The target is the UPF0102 protein Nwi_0116 from Nitrobacter winogradskyi.

Target sequence: MRVAAFHAGLSAERRAAAYLIAKGYRILARRFRTPYGEIDIVARRRQLLAFVEVKARRSLDDAAYAVTRKQQQRIINAAQAWLMAHPEHETFEFRFDAMLIAPRRLPRHLLGAFDAST

Starting nanobody, numbered sequentially along its chain: QWQLVESGGGLVQAGGSLRLSCTASGFDFSELILGWYRQTAGNEREWVAFINPGGDAYYADSVKGRFTISRDNAKNTVYLQMNSLKPEDTAVYYCAAMNIYPGSGRGSFKRYWGQGTPVTVSS

Predicted starting complex, target first:
């Protein structure tokens, strides 16, 4: 029982990655972690880097899909680490996205769910 | 016009220490992400360490526990303290600063490079 609930999150990340690939993104990393934050999926499409938070839900009608300020800061920290470690992406733009995953539904991809400004 | 100027490189024996400094002119470091990179002949520039405006420090695995990055915003300077140096640490070391430009829907960034300071670690 507990193992099944644990695996639901991992399945959602796999589905999110597959959906991004179908939309023409290339996955650069999954579960990118730093001491100060993490990003579920780092993806690119042409010269755009998408830093994607995956949110698993019981239903896409669930209103609780916002990325909290605390999670936003953790994602921003990890994105900074990515950008510093990858100078080959110097000319790229970046965007912070959310991906909502529910059983038996196509993922909902929210482009620009938040930005780095305060 | 802005500049990044590195200093403190040189020749040191294995097990020794060096402290690199990088001072900016023409812009304020306080809101920038600051970092150090290194490059050996024939290879791509490799990330070593960076420090964000909040003081969170990040290190490449190859230098963790031996190198320490720090910043002094009053002096507009970033430092790399390199201890327990190994011959593998021999490289040209570059200072870098990154400015992030938030935009509606999409952000962008620009990285600025110093000219480099050579470090040689002899056995």
């Amino acid at each position: 029982m507990r193992v099944a609930a644990f695996h639901a999150g991992l399945s959602a990340e796999r589905r999110a990655a597959a959906y991004l690939i179908a939309k023409g993104y290339r996955i650069l990393a999954r579960r990118f972690r730093t001491p100060y934050g993490e990003i579920d999926i780092v993806a690119r499409r042409r010269q755009l880097l998408a830093f994607v938070e995956v949110k698993a839900r019981r239903s896409l009608d669930d209103a609780a899909y916002a990325v909290t300020r605390k999670q936003q800061q953790r994602i921003i920290n990890a994105a900074q680490a990515w950008l510093m470690a990858h100078p080959e992406h110097e000319t790229f733009e970046f965007r912070f996205d959310a991906m909502l995953i529910a059983p038996r539904r196509l993922p909902r991809h929210l482009l620009g769910a938040f930005d780095a400004s305060t | 016009q802005w500049q990044l100027v590195e200093s403190g490189g040189g020749l040191v024996q294995a097990g020794g220490s060096l402290r690199l400094s990088c001072t900016a002119s023409g812009f304020d470091f306080s809101e920038l992400i600051l970092g150090w990179y290194r490059q050996t002949a024939g290879n791509e520039r490799e990330w070593v360490a960076f420090i964000n405006p909040g003081g969170d420090a990040y290190y490449a695995d190859s230098v963790k526990g031996r190198f320490t990055i720090s910043r002094d915003n009053a002096k507009n300077t970033v430092y790399l303290q390199m201890n327990s140096l190994k011959p593998e640490d021999t490289a040209v070391y570059y200072c870098a600063a990154m400015n992030i430009y938030p935009g509606s829907g999409r952000g962008s960034f620009k990285r600025y490079w110093g000219q480099g300071t050579p470090v040689t670690v002899s056995s």

Every structure and every effect on binding here is a prediction model's guess, presumably a reasonable one, and none has been measured.

What happens with Asn52Ser, in the binder's CDR2? The design is a far poorer predicted binder, so Asn52 stays. Asparagine only grazes the target's Asn77 and Gln80, and the shorter serine makes no stable contact. Elsewhere, binder Ala57 loses its backbone hydrogen bond to target Tyr36, and binder Phe109 leaves target Phe94. The cost may therefore come from a wider shift in how the nanobody sits.

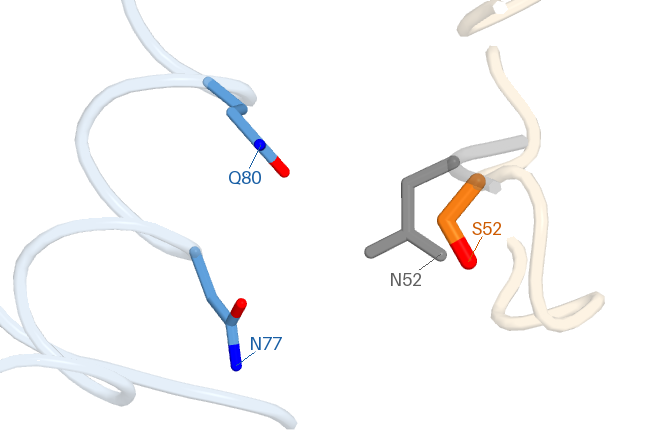
Asn52Ser beside target Asn77 and Gln80, with the old side chain in gray, the new one in orange and the target's residues in blue. Only one of the repeated predictions is pictured each time, with dashes for its possible hydrogen bonds; the description keeps to bonds found in a majority of the models.

How does Gly103His fare in CDR3? It is predicted to be tolerated, without benefit, and is not kept. Glycine brushes target Asp115, whereas histidine lies against target Glu93 and hydrogen-bonds to it. The binder's Trp47, Met98 and Phe109 all give up some hydrophobic packing, which may cancel the gain.

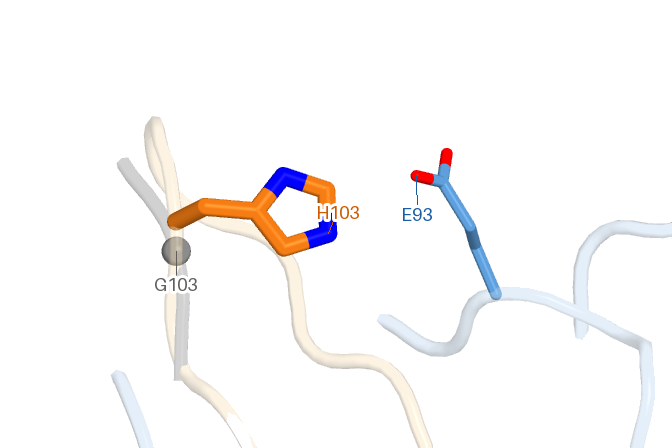
Gly103His with target Glu93.

What about Arg111Ile, further along CDR3? This edit is predicted to be advantageous and enters the working design. Arginine hydrogen-bonds to the backbone of target Leu83 and rests on Pro87. Isoleucine keeps the proline contact and makes a backbone hydrogen bond to target Glu90, while binder Lys110 gains a salt bridge to that glutamate. A compact nonpolar side chain plausibly suits the proline ring and lets the loop settle.

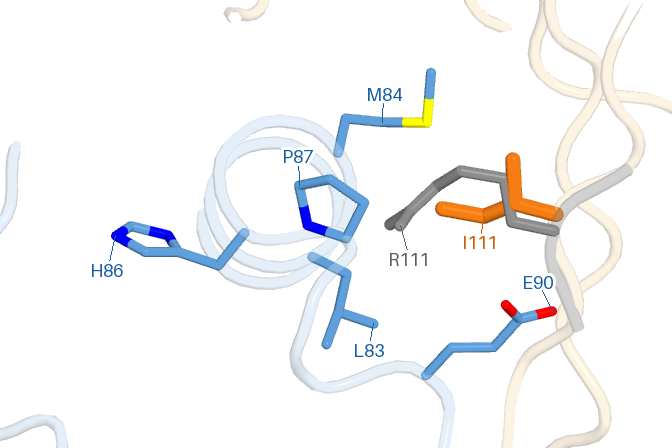
Arg111Ile among target Leu83, Pro87 and Glu90.

What does Ile33Thr + Ala57Pro + Tyr58Phe do, across CDR1 and CDR2? It gives a poorer predicted binder and is dropped. Thr33 keeps target Met84 but loses Gln80, and Pro57 preserves the backbone hydrogen bond to target Tyr36. Phe58, lacking the hydroxyl, still meets the target's Tyr36 and Ala81 but no longer Thr34 or Pro35. Thinner packing may be responsible, though no edit is isolated.

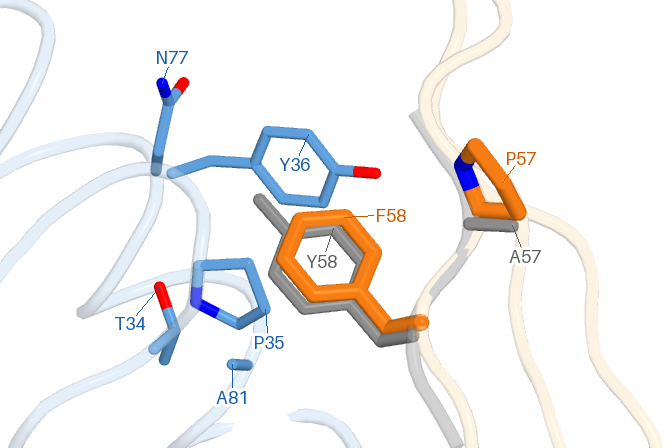
Tyr58Phe and Ala57Pro near target Thr34, Pro35, Tyr36 and Ala81.

And Tyr58His + Gly103Thr + Lys110Val, in CDR2 and CDR3? The set is predicted to be very damaging, and the working design stands. Of the target patch that tyrosine covers, His58 retains only Tyr36. Val110 cannot form lysine's salt bridge with target Glu90, and Thr103, like glycine, hardly reaches target Asp115. The losses at 58 and 110 are likely causes, but their shares cannot be separated.

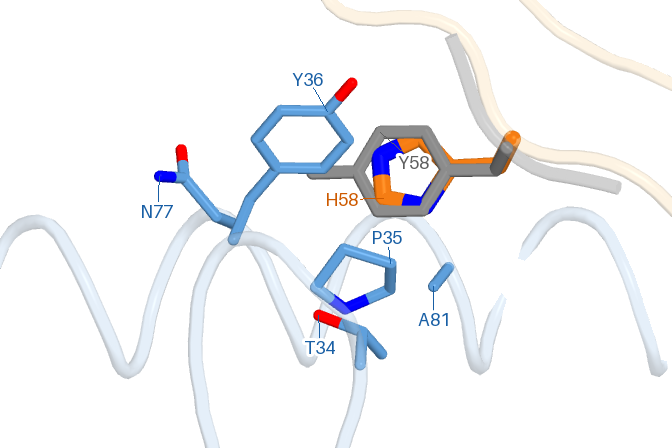
Tyr58His with target Thr34, Pro35, Tyr36 and Ala81.

Back in CDR3, what follows from Ile111Asn? The result is a poorer predicted binder, so isoleucine remains. Asparagine only skims the target's Pro87 and Glu90, and the backbone hydrogen bond to Glu90 disappears along with the salt bridge from binder Lys110. With both arginine and asparagine behind isoleucine, this position seems to prefer a nonpolar side chain.

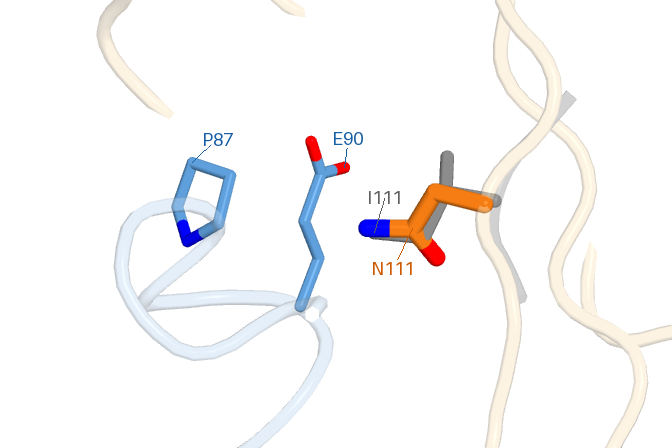
Ile111Asn beside target Pro87 and Glu90.

How does Ile33Thr + Asp56Leu + Ala57Pro compare? These CDR1 and CDR2 edits are predicted to be tolerated, bringing no gain, and are not carried forward. Thr33 again loses target Gln80, although binder Phe50 and Asn52 now engage it. Leu56 lies against target Tyr36 as aspartate does, and Pro57 keeps the backbone bond. Since Thr33 and Pro57 also occur in the poorer Tyr58Phe design, suspicion there falls on Phe58, unless Leu56 compensates here.

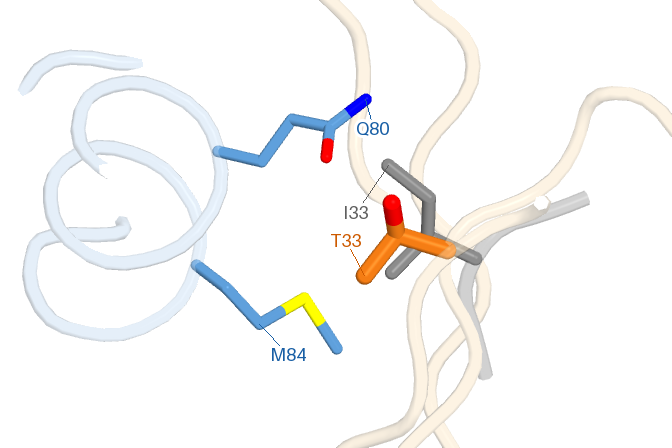
Ile33Thr with target Gln80 and Met84.

What comes of Phe109Asn in CDR3? It is predicted to be severely damaging and is discarded. The phenylalanine ring nestles among the target's Leu83, His89, Glu90 and Phe94. With asparagine, the binder cannot be placed with confidence, so there are no new contacts to interpret. The ring is probably an anchor that a small polar amide cannot replace.

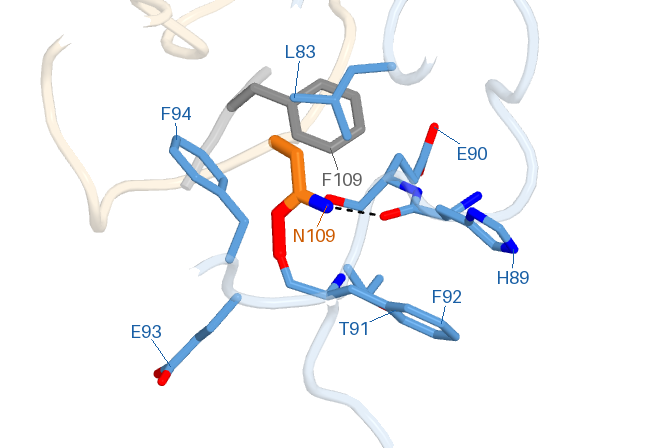
Phe109Asn among target Leu83, His89, Glu90 and Phe94.

And Arg106Asn, in the same loop? The prediction is neutral, and the working design keeps arginine. Both side chains lie against target Leu48 and Glu93. Asparagine trades the salt bridge with Glu93 for a hydrogen bond, but also removes a positive charge from beside target Arg95. These effects may roughly balance.

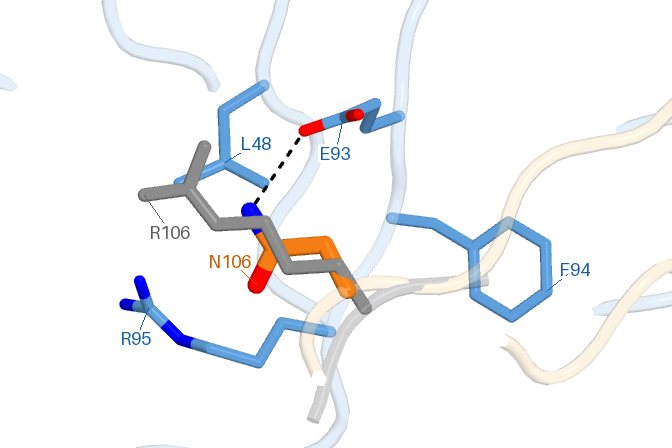
Arg106Asn near target Leu48, Glu93 and Arg95.

What does Phe50Val do in CDR2? It yields a better predicted binder, which becomes the working design. Valine touches target Ala81 and Met84 just as phenylalanine does. Around it, binder Tyr58 gains target Phe32, binder Met98 replaces Ile100 against target Gln80, and binder Ala57 loses its bond to target Tyr36. Perhaps a smaller hydrophobic group covers this helix face while letting its neighbours fit better.

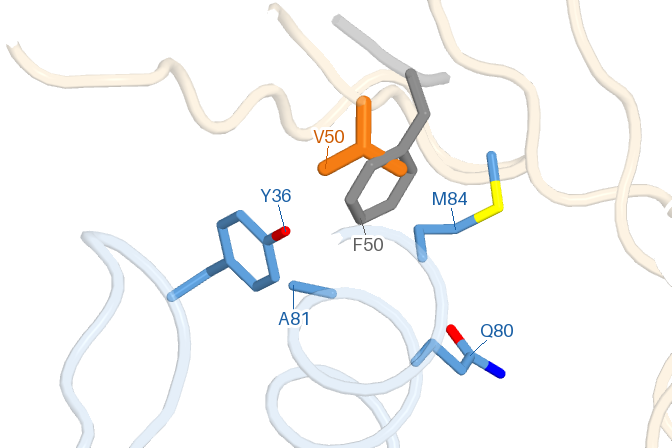
Phe50Val with target Tyr36, Gln80, Ala81 and Met84.

Where does Val50Phe + Ala57Pro + Gly107Ser lead? To a slightly poorer predicted binder, which is set aside. Phe50 meets the same residues as valine, and Pro57 restores the backbone bond to target Tyr36. In CDR3, Ser107 keeps glycine's backbone pairing with target Phe94 and adds packing there. Binder Tyr58, however, loses target Phe32 and Tyr36. The returning bulk at 50 could explain the decline, although it is not tested alone here.

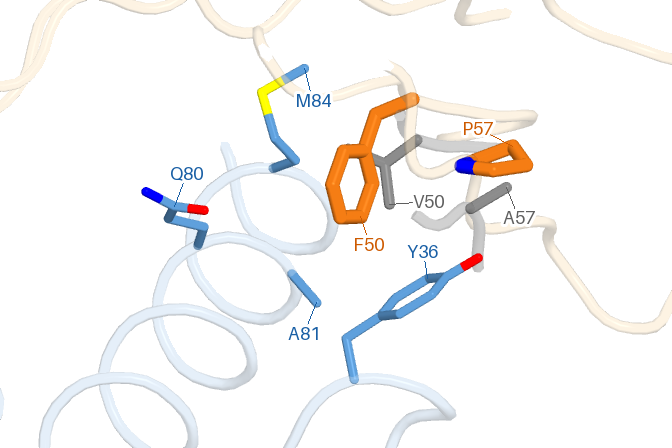
Val50Phe and Ala57Pro near target Tyr36, Ala81 and Met84.

What about Asp56Leu by itself? This CDR2 edit is predicted to be mildly damaging and is left out. Either residue rests on target Tyr36, while binder Ile100 moves from target Phe94 to Gln80. The local contacts do not explain the small loss.

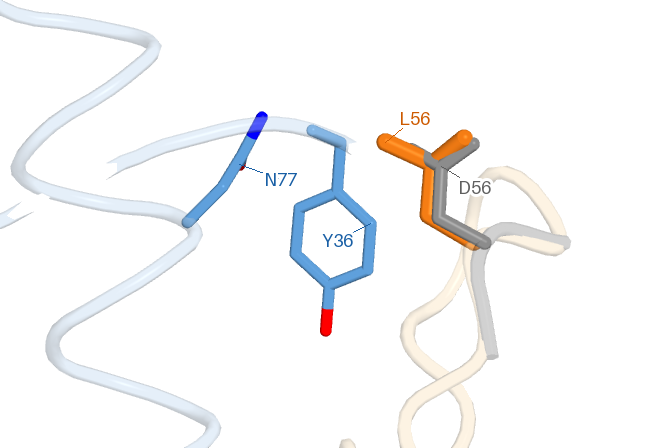
Asp56Leu beside target Tyr36 and Asn77.

How does Ile33Asn + Asp56Asn + Gly107Ser fare, with an edit in each CDR? It is predicted to be slightly advantageous, and all three edits join the working design. Asn33 preserves isoleucine's packing on target Gln80 and Met84 and adds a hydrogen bond to Gln80, a natural partner for an amide. Asn56 stays on target Tyr36, and Ser107 again adds packing on target Phe94. Any of them may contribute.

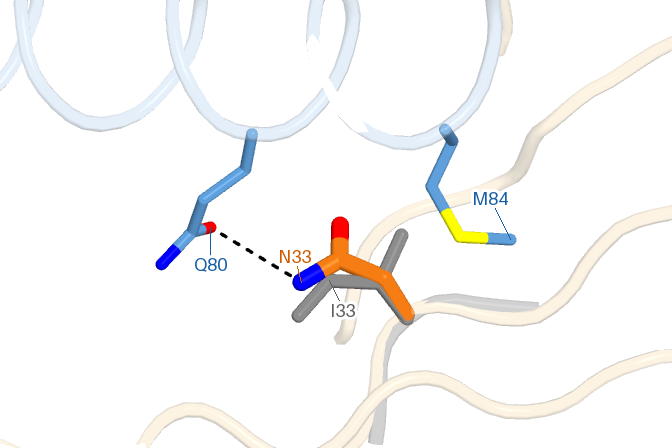
Ile33Asn with target Gln80 and Met84.

What happens with Ala57Glu + Lys110His + Ile111Met, in CDR2 and CDR3? The design is about an equal predicted binder and is not adopted. Glu57, like alanine, scarcely meets target Pro35 and Tyr36. His110 replaces the salt bridge to target Glu90 with a hydrogen bond and packing. Met111 keeps isoleucine's contacts and spreads onto target Met84 and Glu90. Losses elsewhere, including binder Asn33's bond to target Gln80, may offset the additions.

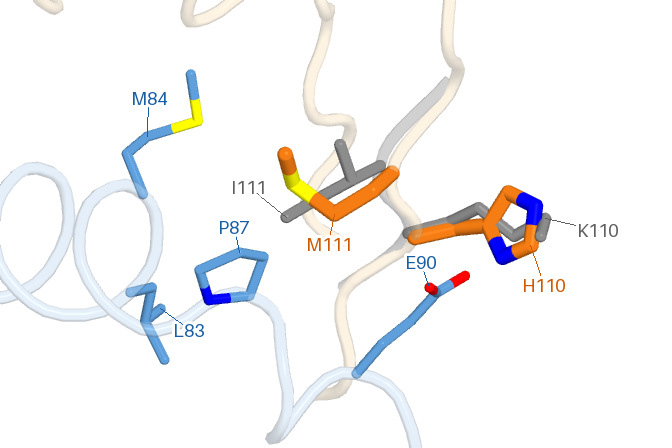
Ile111Met and Lys110His among target Met84, Pro87 and Glu90.

What does Asn56Leu do in CDR2? It is predicted to be tolerated, with no advantage, so asparagine stays. Leucine takes over the contact with target Tyr36, while binder Tyr58 exchanges that tyrosine for target Ala81, apparently an even trade.

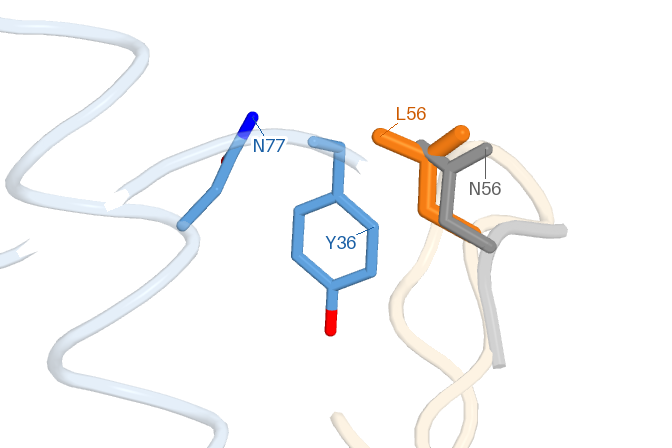
Asn56Leu near target Tyr36 and Asn77.

And Asn56Val, at the same position? This is a slightly poorer predicted binder, and the working design is unchanged. Valine also lies against target Tyr36, and binder Tyr58 moves off that residue onto target Pro35 and Ala81. Meanwhile, binder Val50 loses target Ala81 and binder Met98 loses target Leu83. Branching near the backbone may nudge the loop and loosen the fit on the helix.

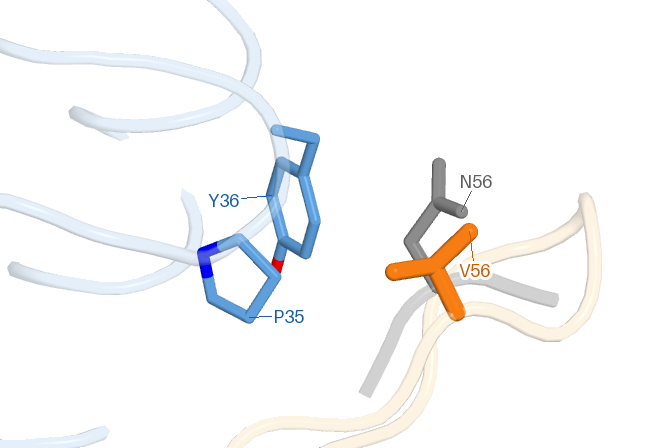
Asn56Val beside target Pro35 and Tyr36.

The best design overall carries Ile33Asn + Phe50Val + Asp56Asn + Gly107Ser + Arg111Ile. It is a far better predicted binder than the starting nanobody, and its interface is modelled with confidence.

Final sequence: QWQLVESGGGLVQAGGSLRLSCTASGFDFSELNLGWYRQTAGNEREWVAVINPGGNAYYADSVKGRFTISRDNAKNTVYLQMNSLKPEDTAVYYCAAMNIYPGSGRSSFKIYWGQGTPVTVSS

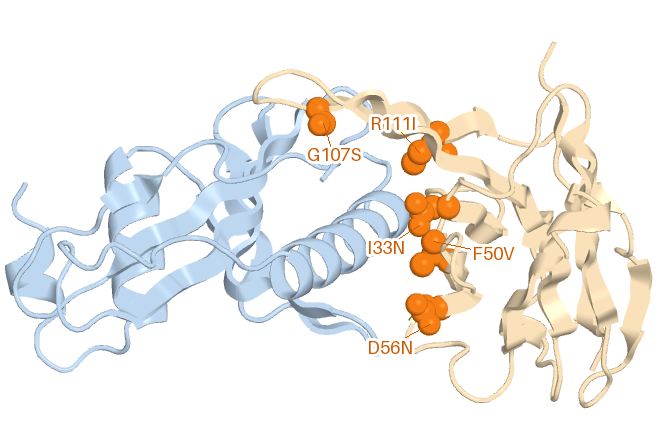
The whole final complex, with the target in pale blue, the binder in pale orange and the side chains that differ from the start as orange spheres.

So what does this target want from a binder? The predictions favor mostly hydrophobic cover for its helix from Gln80 to Ala85, supplied by the binder's Tyr37, Trp47 and Met98, which are never varied, and by position 50, where valine outdoes phenylalanine. In CDR3 they favor phenylalanine at 109, between target Leu83 and Phe94, and a nonpolar residue such as isoleucine at 111, against target Pro87. Binder residue 107 pairs its backbone with target Phe94 as either glycine or serine, and Lys110 offers a partner to target Glu90.

In CDR2, the predictions favor keeping Asn52 despite its light contact and, on the evidence of combined edits, Tyr58 near target Thr34 and Tyr36. Binder Asn33 appears to suit target Gln80, though its own contribution is not isolated. Binder positions 103 and 106 allow some variation, and changes at 56 matter only a little. The predictions argue against asparagine at 109 or 111, serine at 52 and probably replacing Tyr58, and they show that an added contact may bring nothing when packing is lost elsewhere.